Target, a gene transfer agent family protein from Hyphomicrobiales: MSRDGSCELVWAGDERRFRLGLDELFALQDKCDAGPAEIASRLRNGTWRLQDIQEVFRLSLIGGGEEAKKAKSLVAEHIVPGKLQSNVLIAFAILLSALQGDENDPVGKDQAEAPASEATASSPQPSTETAQ

Starting design, a 93-residue minibinder: SLYERILAALNRLGERLWKEKGGKGPFTMRNFRKFNSAALEEVAREYPKAILALMADPDATVEEIANLLRQHQYVRRNAVRARREEERRRRGR

In silico complex, binder last:
Amino acid sequence: MSRDGSCELVWAGDERRFRLGLDELFALQDKCDAGPAEIASRLRNGTWRLQDIQEVFRLSLIGGGEEAKKAKSLVAEHIVPGKLQSNVLIAFAILLSALQGDENDPVGKDQAEAPASEATASSPQPSTETAQ
Amino acid sequence: SLYERILAALNRLGERLWKEKGGKGPFTMRNFRKFNSAALEEVAREYPKAILALMADPDATVEEIANLLRQHQYVRRNAVRARREEERRRRGR
Repeated sequence: MSRDGSCELVWAGDERRFRLGLDELFALQDKCDAGPAEIASRLRNGTWRLQDIQEVFRLSLIGGGEEAKKAKSLVAEHIVPGKLQSNVLIAFAILLSALQGDENDPVGKDQAEAPASEATASSPQPSTETAQ
Repeated sequence: SLYERILAALNRLGERLWKEKGGKGPFTMRNFRKFNSAALEEVAREYPKAILALMADPDATVEEIANLLRQHQYVRRNAVRARREEERRRRGR
């Protein structure tokens, strides 16, 4: 995750840039009638509304540099029945990047030198690497 | 914990695929990420369900969830890179 709260994630077949800057966060709050932290809680707890997912993607694509019409088109094409649960996790990742900002783990880009249970060789320092 | 069980299950899958497809040397992500795009894609496909289950677990920390999200993206990025390298080798011969 970068220092401006953006992240680059594989989504919809390509690696794409997502960013929620302050303008996008205000728009997100307005569109979802909830603050970004509440939206993140909804995504985690399964209480999300469809608009929560859609607006996180749409606004973060715009904030990441995508054209508004294209961002809307991508959301309409990919935030569809049958794919909602996988998109929830990506929406949550986008929000975490925006909410945590520079506290993201940029040093951990090579942290997974093996599948997750070999994370004992990873650079992040969470004690949860008990799978060692 | 659920997080620890998820990590162990993902590691077992990766190691099984490494062995089945003729991986050479120690099983590490450094070696596995360059190994076989189909194997990387198979491992990557297991992350979404696992992450959603962890997100629903009241005992799971945000850091645990973030770590799985980062690992998922790392595996998926390397699957894309491996597929591109495999296609380049087929065309460049």

The site centred on a helical, largely nonpolar surface of the target formed by Leu89, Phe92, Ala93 and Leu96, with Arg44 alongside. The binder covered it with helices 3 and 4 and the loop between them. Helix 4 continued to target strand residues Leu9, Val10 and Glu15, and other contacts reached a long target loop that included Asp105 and Pro115.

Every structure described here, and every gain, loss or lack of effect, was estimated by computation and not measured. Each step made substitutions in the template, the best binder up to that point, and was compared with it.

## Step 1: Ala56

The first substitution was alanine 56 to leucine, in helix 3, where the alanine only grazed target Arg44. Predicted affinity rose sharply, and the variant became the template. The binder shifted, and Leu56 lay against target Asn45. The longer side chain probably bridged a gap that a methyl group could not.

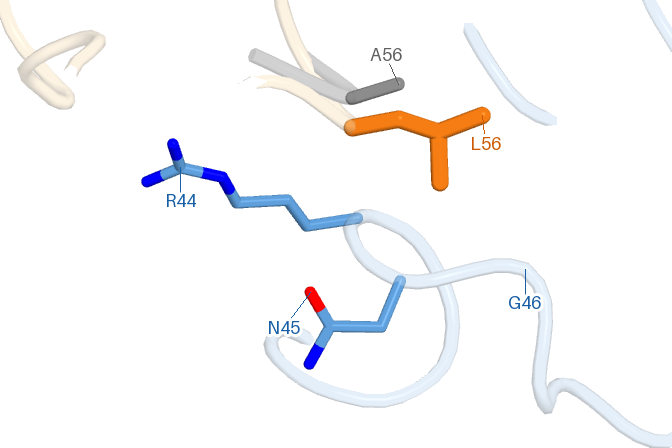
Alanine 56 to leucine, with the old side chain in gray, the new one in orange, and target Arg44, Asn45 and Gly46 in blue. Each close-up shows one of several predicted models, with close polar atoms joined by dashes; the text follows the consensus of the predictions, so the two can differ.

## Step 2: Ile65 and Asn67

Isoleucine 65 to serine was paired with asparagine 67 to methionine in helix 4. Ile65 rested on target Arg44 and Phe92, while Asn67 had no stable partner. Predicted affinity fell steeply, and the template was kept. The variant could not be placed reliably on the target. Exchanging a nonpolar contact residue for a small polar one was the likelier cause, though neither substitution was tested alone.

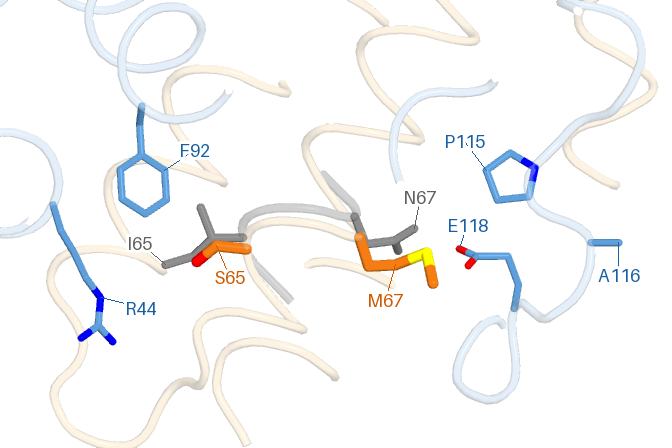
Isoleucine 65 to serine and asparagine 67 to methionine, with target Arg44, Phe92, Pro115, Ala116 and Glu118.

## Step 3: Asn11

Asparagine 11 to arginine altered a helix 1 position with no lasting target contact. Predicted affinity held about level, so the substitution was not adopted. Arg11 found no partner either, which may explain the result, although the binder moved and its Leu52 lost contact with target Leu89.

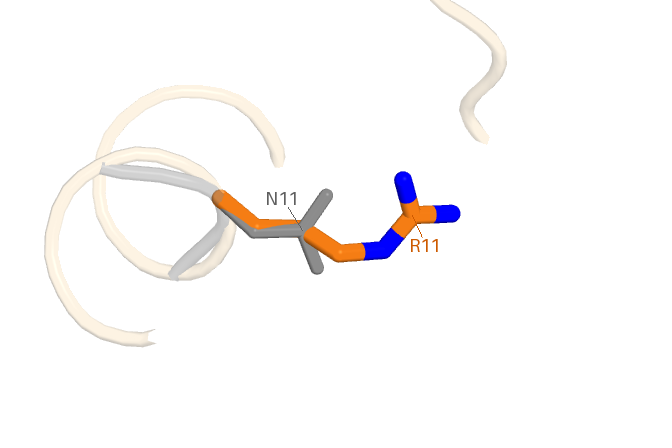
Asparagine 11 to arginine, with the old binder overlaid on the new pose and no target residue near enough to draw.

## Step 4: Met29

Next came methionine 29 to threonine, in helix 2. Met29 had touched target Glu113 in the starting design but had no consistent contact in the template. The substitution was expected to reduce affinity and was dropped. In a shifted pose, Thr29 hydrogen-bonded to the backbone of target Ala116. The contacts did not explain the decline, but showed that an added hydrogen bond need not improve a design.

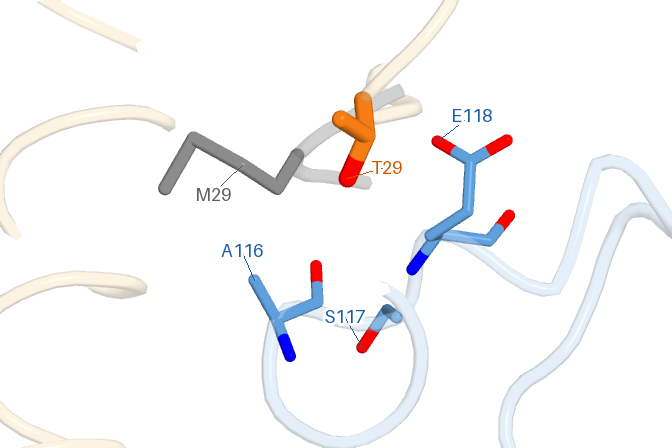
Methionine 29 to threonine, with target Ala116, Ser117 and Glu118.

## Step 5: Leu69

Leucine 69 to tryptophan replaced a helix 4 residue seated on target Leu89, Phe92 and Ala93. A large fall in predicted affinity followed, and Leu69 stayed. No dependable binding pose emerged. The indole ring was probably too bulky for this stretch of target helix, despite its suitably nonpolar character.

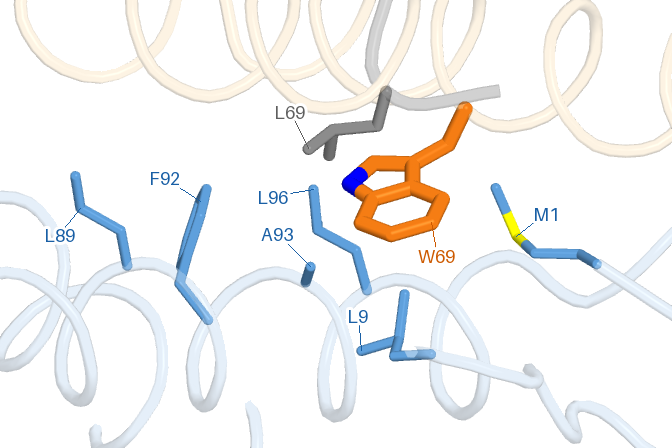
Leucine 69 to tryptophan, with target residues including Leu89, Phe92, Ala93 and Leu96.

## Step 6: Ala60 and Gln73

This step combined alanine 60 to aspartate with glutamine 73 to tyrosine. The loop residue Ala60 hydrogen-bonded through its backbone to target Arg44. Gln73, in helix 4, lay against target Leu9 and Val10 and hydrogen-bonded to the Val10 backbone.

The pair was expected to reduce affinity greatly and was discarded. The binder's placement became uncertain. Aspartate may have disturbed the loop, or tyrosine may have failed to reproduce the glutamine's hydrogen bond; the effects could not be separated.

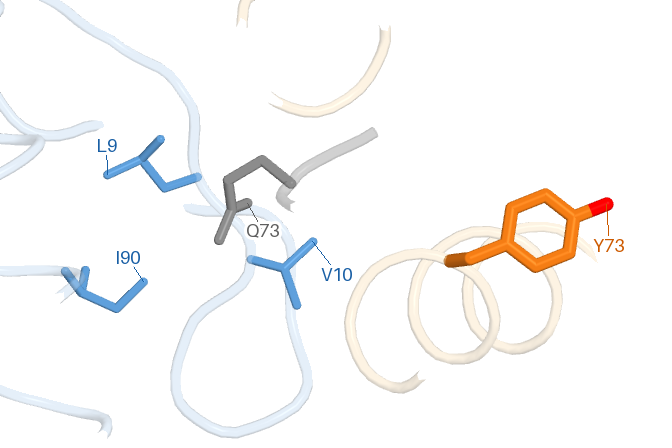
Glutamine 73 to tyrosine, with the variant overlaid on the earlier pose beside target Leu9, Val10 and Ile90.

## Step 7: Val80

Further along helix 4, valine 80 to tyrosine enlarged a residue that brushed target Val10 and Gly13. Predicted affinity was essentially unchanged, and the template kept valine.

Tyr80 contacted target Val10, Asp14 and Glu15 and hydrogen-bonded to Asp14. As the pose shifted, binder Arg70 gained a salt bridge to target Asp105, while binder Arg84 lost its bridge to target Asp14. The hydrogen bond to the target's Val10 backbone passed from binder Gln73 to Arg76. Gains and losses plausibly cancelled.

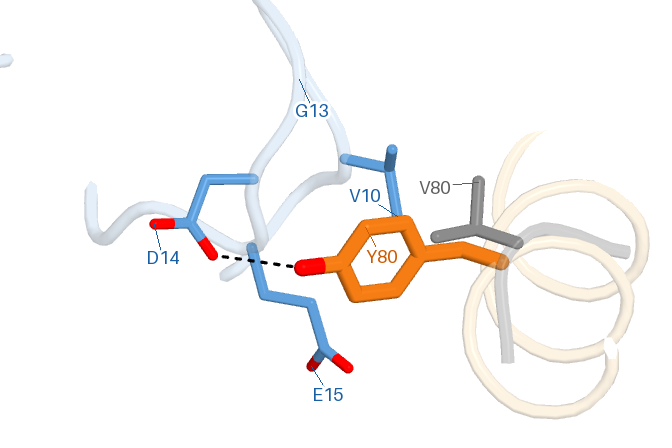
Valine 80 to tyrosine, with target Val10, Gly13, Asp14 and Glu15.

## Step 8: Ile65

Isoleucine 65 to methionine changed the side chain lying on target Arg44 and Phe92. Predicted affinity fell far below that of the template, which was retained. As with the serine-containing variant, no trustworthy pose was found. Nonpolar character alone seemed insufficient here, and isoleucine's branched, less flexible shape probably mattered too.

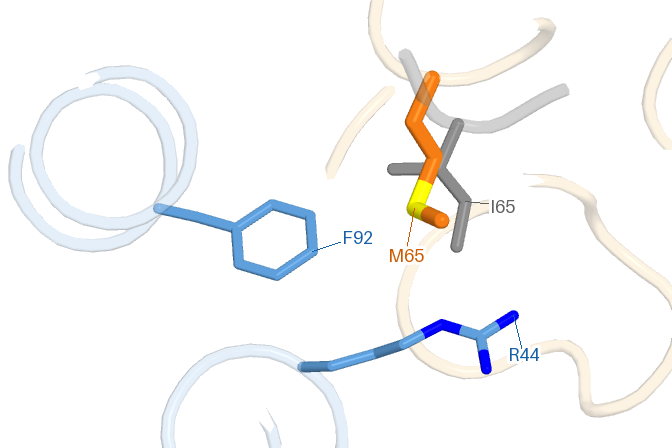
Isoleucine 65 to methionine, with target Arg44 and Phe92.

## Step 9: Thr28 and Arg30

Threonine 28 to arginine came with arginine 30 to aspartate. Thr28, in a loop, had no regular target contact, and Arg30, in helix 2, skimmed target Ala112. Together they were expected to enhance affinity, and both entered the template.

Arg28 remained without a partner, Asp30 only grazed target Ala114, and the shifted binder lost a salt bridge from its Arg81 to target Glu15. These contacts did not account for the gain, and neither substitution could be credited individually.

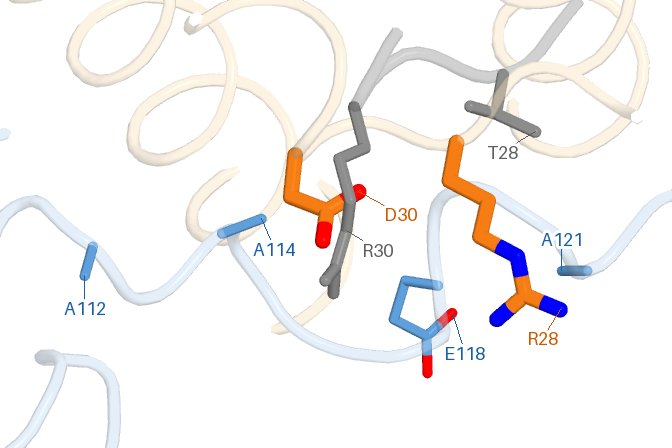
Arginine 30 to aspartate and threonine 28 to arginine, with target Ala112, Ala114, Glu118 and Ala121.

## Step 10: Leu56 and Val62

The substitutions were leucine 56 to lysine and valine 62 to alanine. Leu56 sat against target Asn45, and Val62, in helix 4, against target Leu96. Predicted affinity fell heavily, and neither was kept.

Both contacts disappeared: Lys56 merely brushed target Arg44, and Ala62 scarcely reached target Arg44 and Gln100. Binder Gln73 also stopped packing against target Val10, although binder Met29 picked up target Ser117. Lost nonpolar packing at either or both substituted positions was the likely cost.

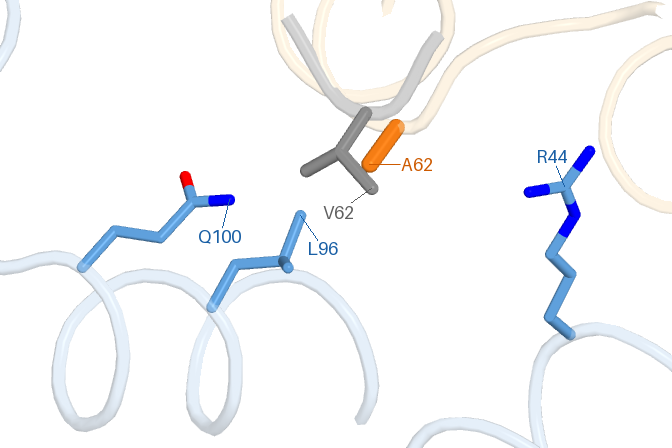
Valine 62 to alanine, with target Arg44, Leu96 and Gln100.

## Step 11: Asn11

Asparagine 11 to arginine was repeated on the newer template, where Asn11 lightly touched target Ala119. Again no real effect on affinity was predicted, and asparagine remained. Arg11 made only glancing contact with target Ser117 and Glu118, apparently too little for the opposite charges to help.

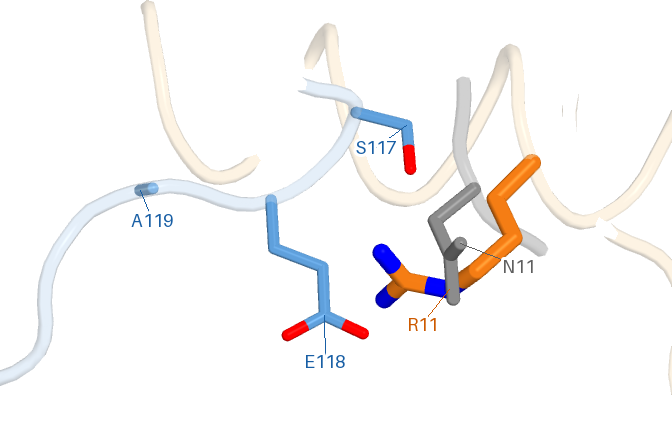
Asparagine 11 to arginine, with target Ser117, Glu118 and Ala119.

## Step 12: Asp57 and Ala60

Aspartate 57 to glutamate and alanine 60 to tryptophan both altered the loop between helices 3 and 4. Each original residue made a backbone hydrogen bond to target Arg44. The combination was expected to reduce affinity severely and was set aside. It gave no reliable pose. Side chains influence a loop's shape, so these may have displaced the backbone from Arg44, with bulky tryptophan the more obvious but unproven suspect.

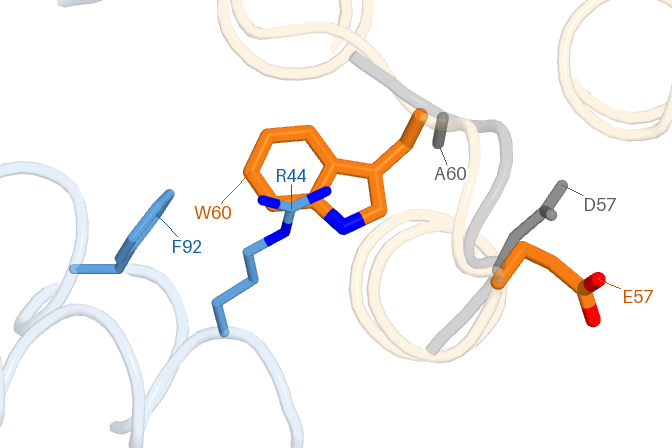
Alanine 60 to tryptophan and aspartate 57 to glutamate, with target Arg44 and Phe92.

## Step 13: Pro48

In helix 3, proline 48 to glutamate replaced a residue touching target Leu89. Predicted affinity rose, and Glu48 was carried forward. It kept the Leu89 contact and added target Ser86, while binder Arg77 lost a hydrogen bond to the backbone of target Glu8. Glutamate's methylene groups may have preserved the nonpolar contact while its polar end suited the serine's surroundings.

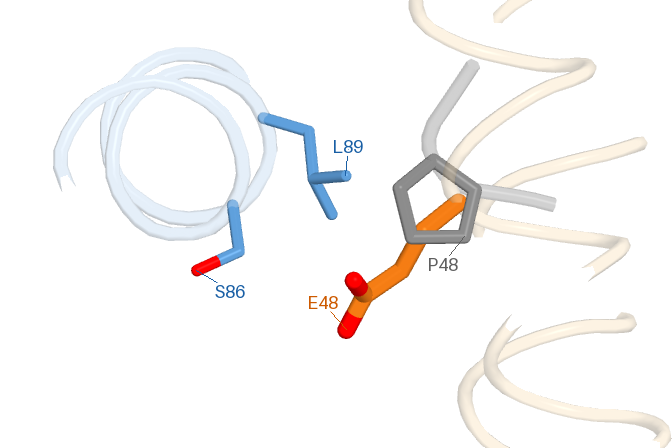
Proline 48 to glutamate, with target Ser86 and Leu89.

## Step 14: Arg83 and Arg84

Arginine 83 to histidine accompanied arginine 84 to asparagine in helix 4. Only Arg84 engaged the target, through a salt bridge to Asp14. Predicted affinity hardly moved, leaving the template as it was.

Neither new residue held a contact. Elsewhere, binder Arg33 hydrogen-bonded to the backbone of target Ala112, and binder Tyr74 and Arg77 met target Pro115 and Gln111, respectively. The salt bridge was perhaps worth little, or these additions offset its loss.

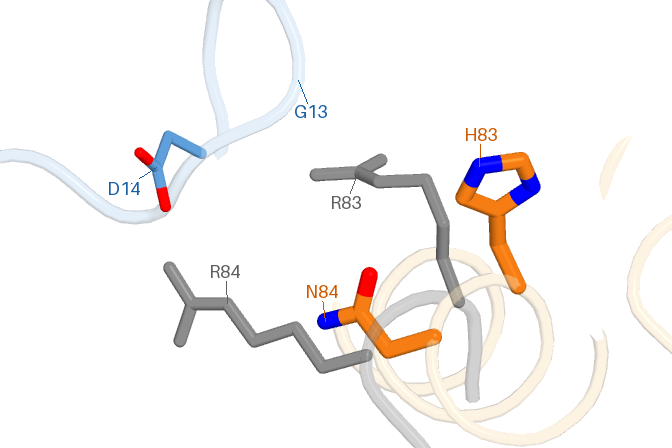
Arginine 84 to asparagine and arginine 83 to histidine, with target Gly13 and Asp14.

## Step 15: Arg70 and Arg83

This step joined arginine 70 to methionine with arginine 83 to leucine. Arg70 leaned on target Pro106 from helix 4, while Arg83 had no steady partner. The expected effect on affinity was neutral, and both arginines stayed. Neither replacement engaged the target, suggesting that the Pro106 contact was dispensable.

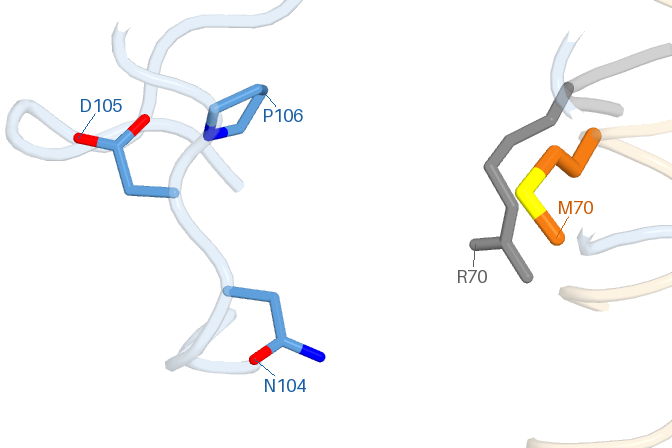
Arginine 70 to methionine, with target Asn104, Asp105 and Pro106.

## Step 16: Arg70

Arginine 70 to tyrosine changed the same neighbour of target Pro106 on its own. Predicted affinity stayed about the same, and the template was unchanged. Tyr70 made no lasting contact, and a shift brought binder Leu69 against target Phe92. As with methionine, the result implied that position 70 contributed little.

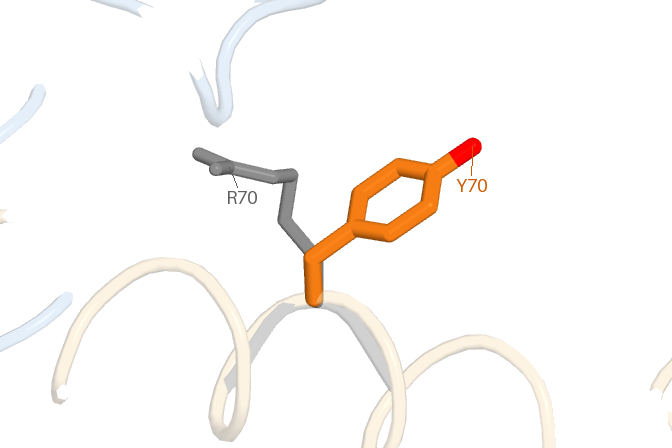
Arginine 70 to tyrosine, with the old binder overlaid on the new pose and no target residue near enough to draw.

## Step 17: Ala66

Alanine 66 to serine added a hydroxyl to a helix 4 residue just touching target Leu96. It was expected neither to enhance nor to reduce affinity, and was not retained. The pose shifted, with Ser66 grazing target Leu96 and Val107. Such loose contact probably accommodated either small side chain.

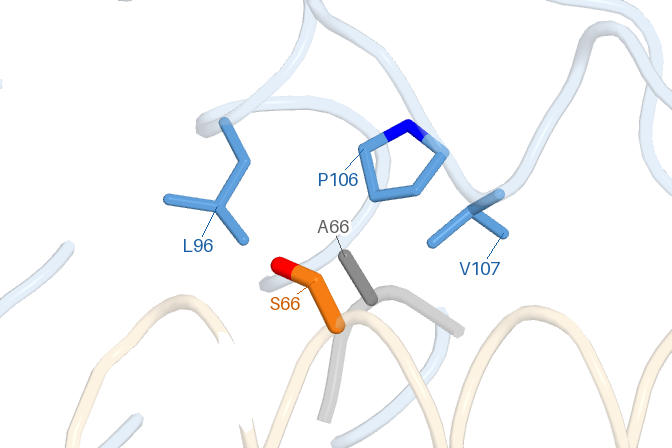
Alanine 66 to serine, with target Leu96, Pro106 and Val107.

## Step 18: Ser1

Serine 1 to asparagine changed the binder's N-terminal residue, which had no stable target contact. With predicted affinity much as before, the template stood. Although the pose moved, Asn1 was likewise unengaged, as would suit a position outside the interface.

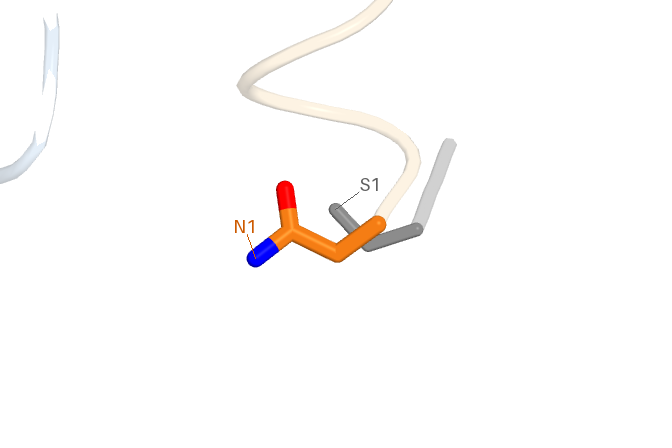
Serine 1 to asparagine, with no target residue close enough to show.

## Step 19: Glu4 and Met55

Glutamate 4 to asparagine was made with methionine 55 to tyrosine. Glu4, in helix 1, brushed target Ser122. Met55, in helix 3, lay on target Arg44 and Phe92 and made a backbone hydrogen bond to Arg44. Predicted affinity fell sharply, and the pair was rejected.

The binder adopted a different pose. Asn4 still brushed target Ser122, but Tyr55 left target Phe92, lay against target Arg44 and Leu89, and hydrogen-bonded to the backbone of target Leu43. The rigid ring probably fitted poorly in methionine's place, although it was not tested alone.

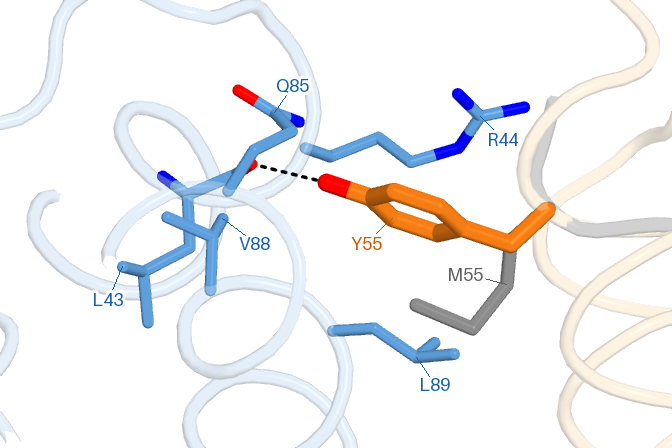
Methionine 55 to tyrosine, with the old binder overlaid on the new pose and target Leu43, Arg44, Gln85, Val88 and Leu89.

## The resulting design

Best design overall: SLYERILAALNRLGERLWKEKGGKGPFRMDNFRKFNSAALEEVAREYEKAILALMLDPDATVEEIANLLRQHQYVRRNAVRARREEERRRRGR

It carried alanine 56 to leucine, threonine 28 to arginine, arginine 30 to aspartate and proline 48 to glutamate. Its predicted affinity was far above that of the starting design, and its interface was modelled with confidence.

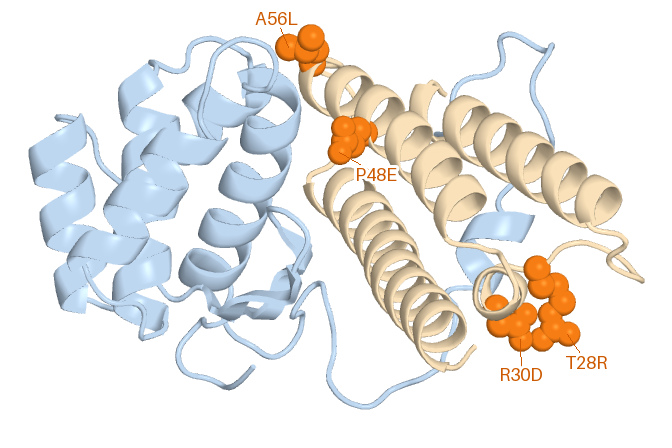
The whole final complex, with the target in pale blue, the binder in pale orange and side chains differing from the start as orange spheres.

## What the predictions favored

The predictions favored closely fitted, nonaromatic side chains on the target's helical surface: binder Met55 and Ile65 on target Arg44 and Phe92, Val62 on target Leu96, and Leu69 on target Leu89 and Ala93. The best design also held target Arg44 through the backbones of Met55, Asp57 and Ala60, and the target's Val10 backbone through Gln73.

Beside this core, they favored longer side chains that extended the contact, with leucine at binder position 56 reaching target Asn45 and glutamate at 48 reaching target Ser86. Binder Arg28 and Asp30 were favored as a pair, for no evident structural reason. The substitutions tried at binder positions 1, 11, 66, 70, 80, 83 and 84 made little difference, even when polar contacts came or went.

The clearest things to avoid in the binder were tryptophan at 69 and methionine at 65, with a smaller predicted penalty for threonine at 29. Paired substitutions also argued, less directly, against serine at 65, tyrosine at 55 or 73, lysine at 56, alanine at 62, and larger side chains in the loop that held target Arg44.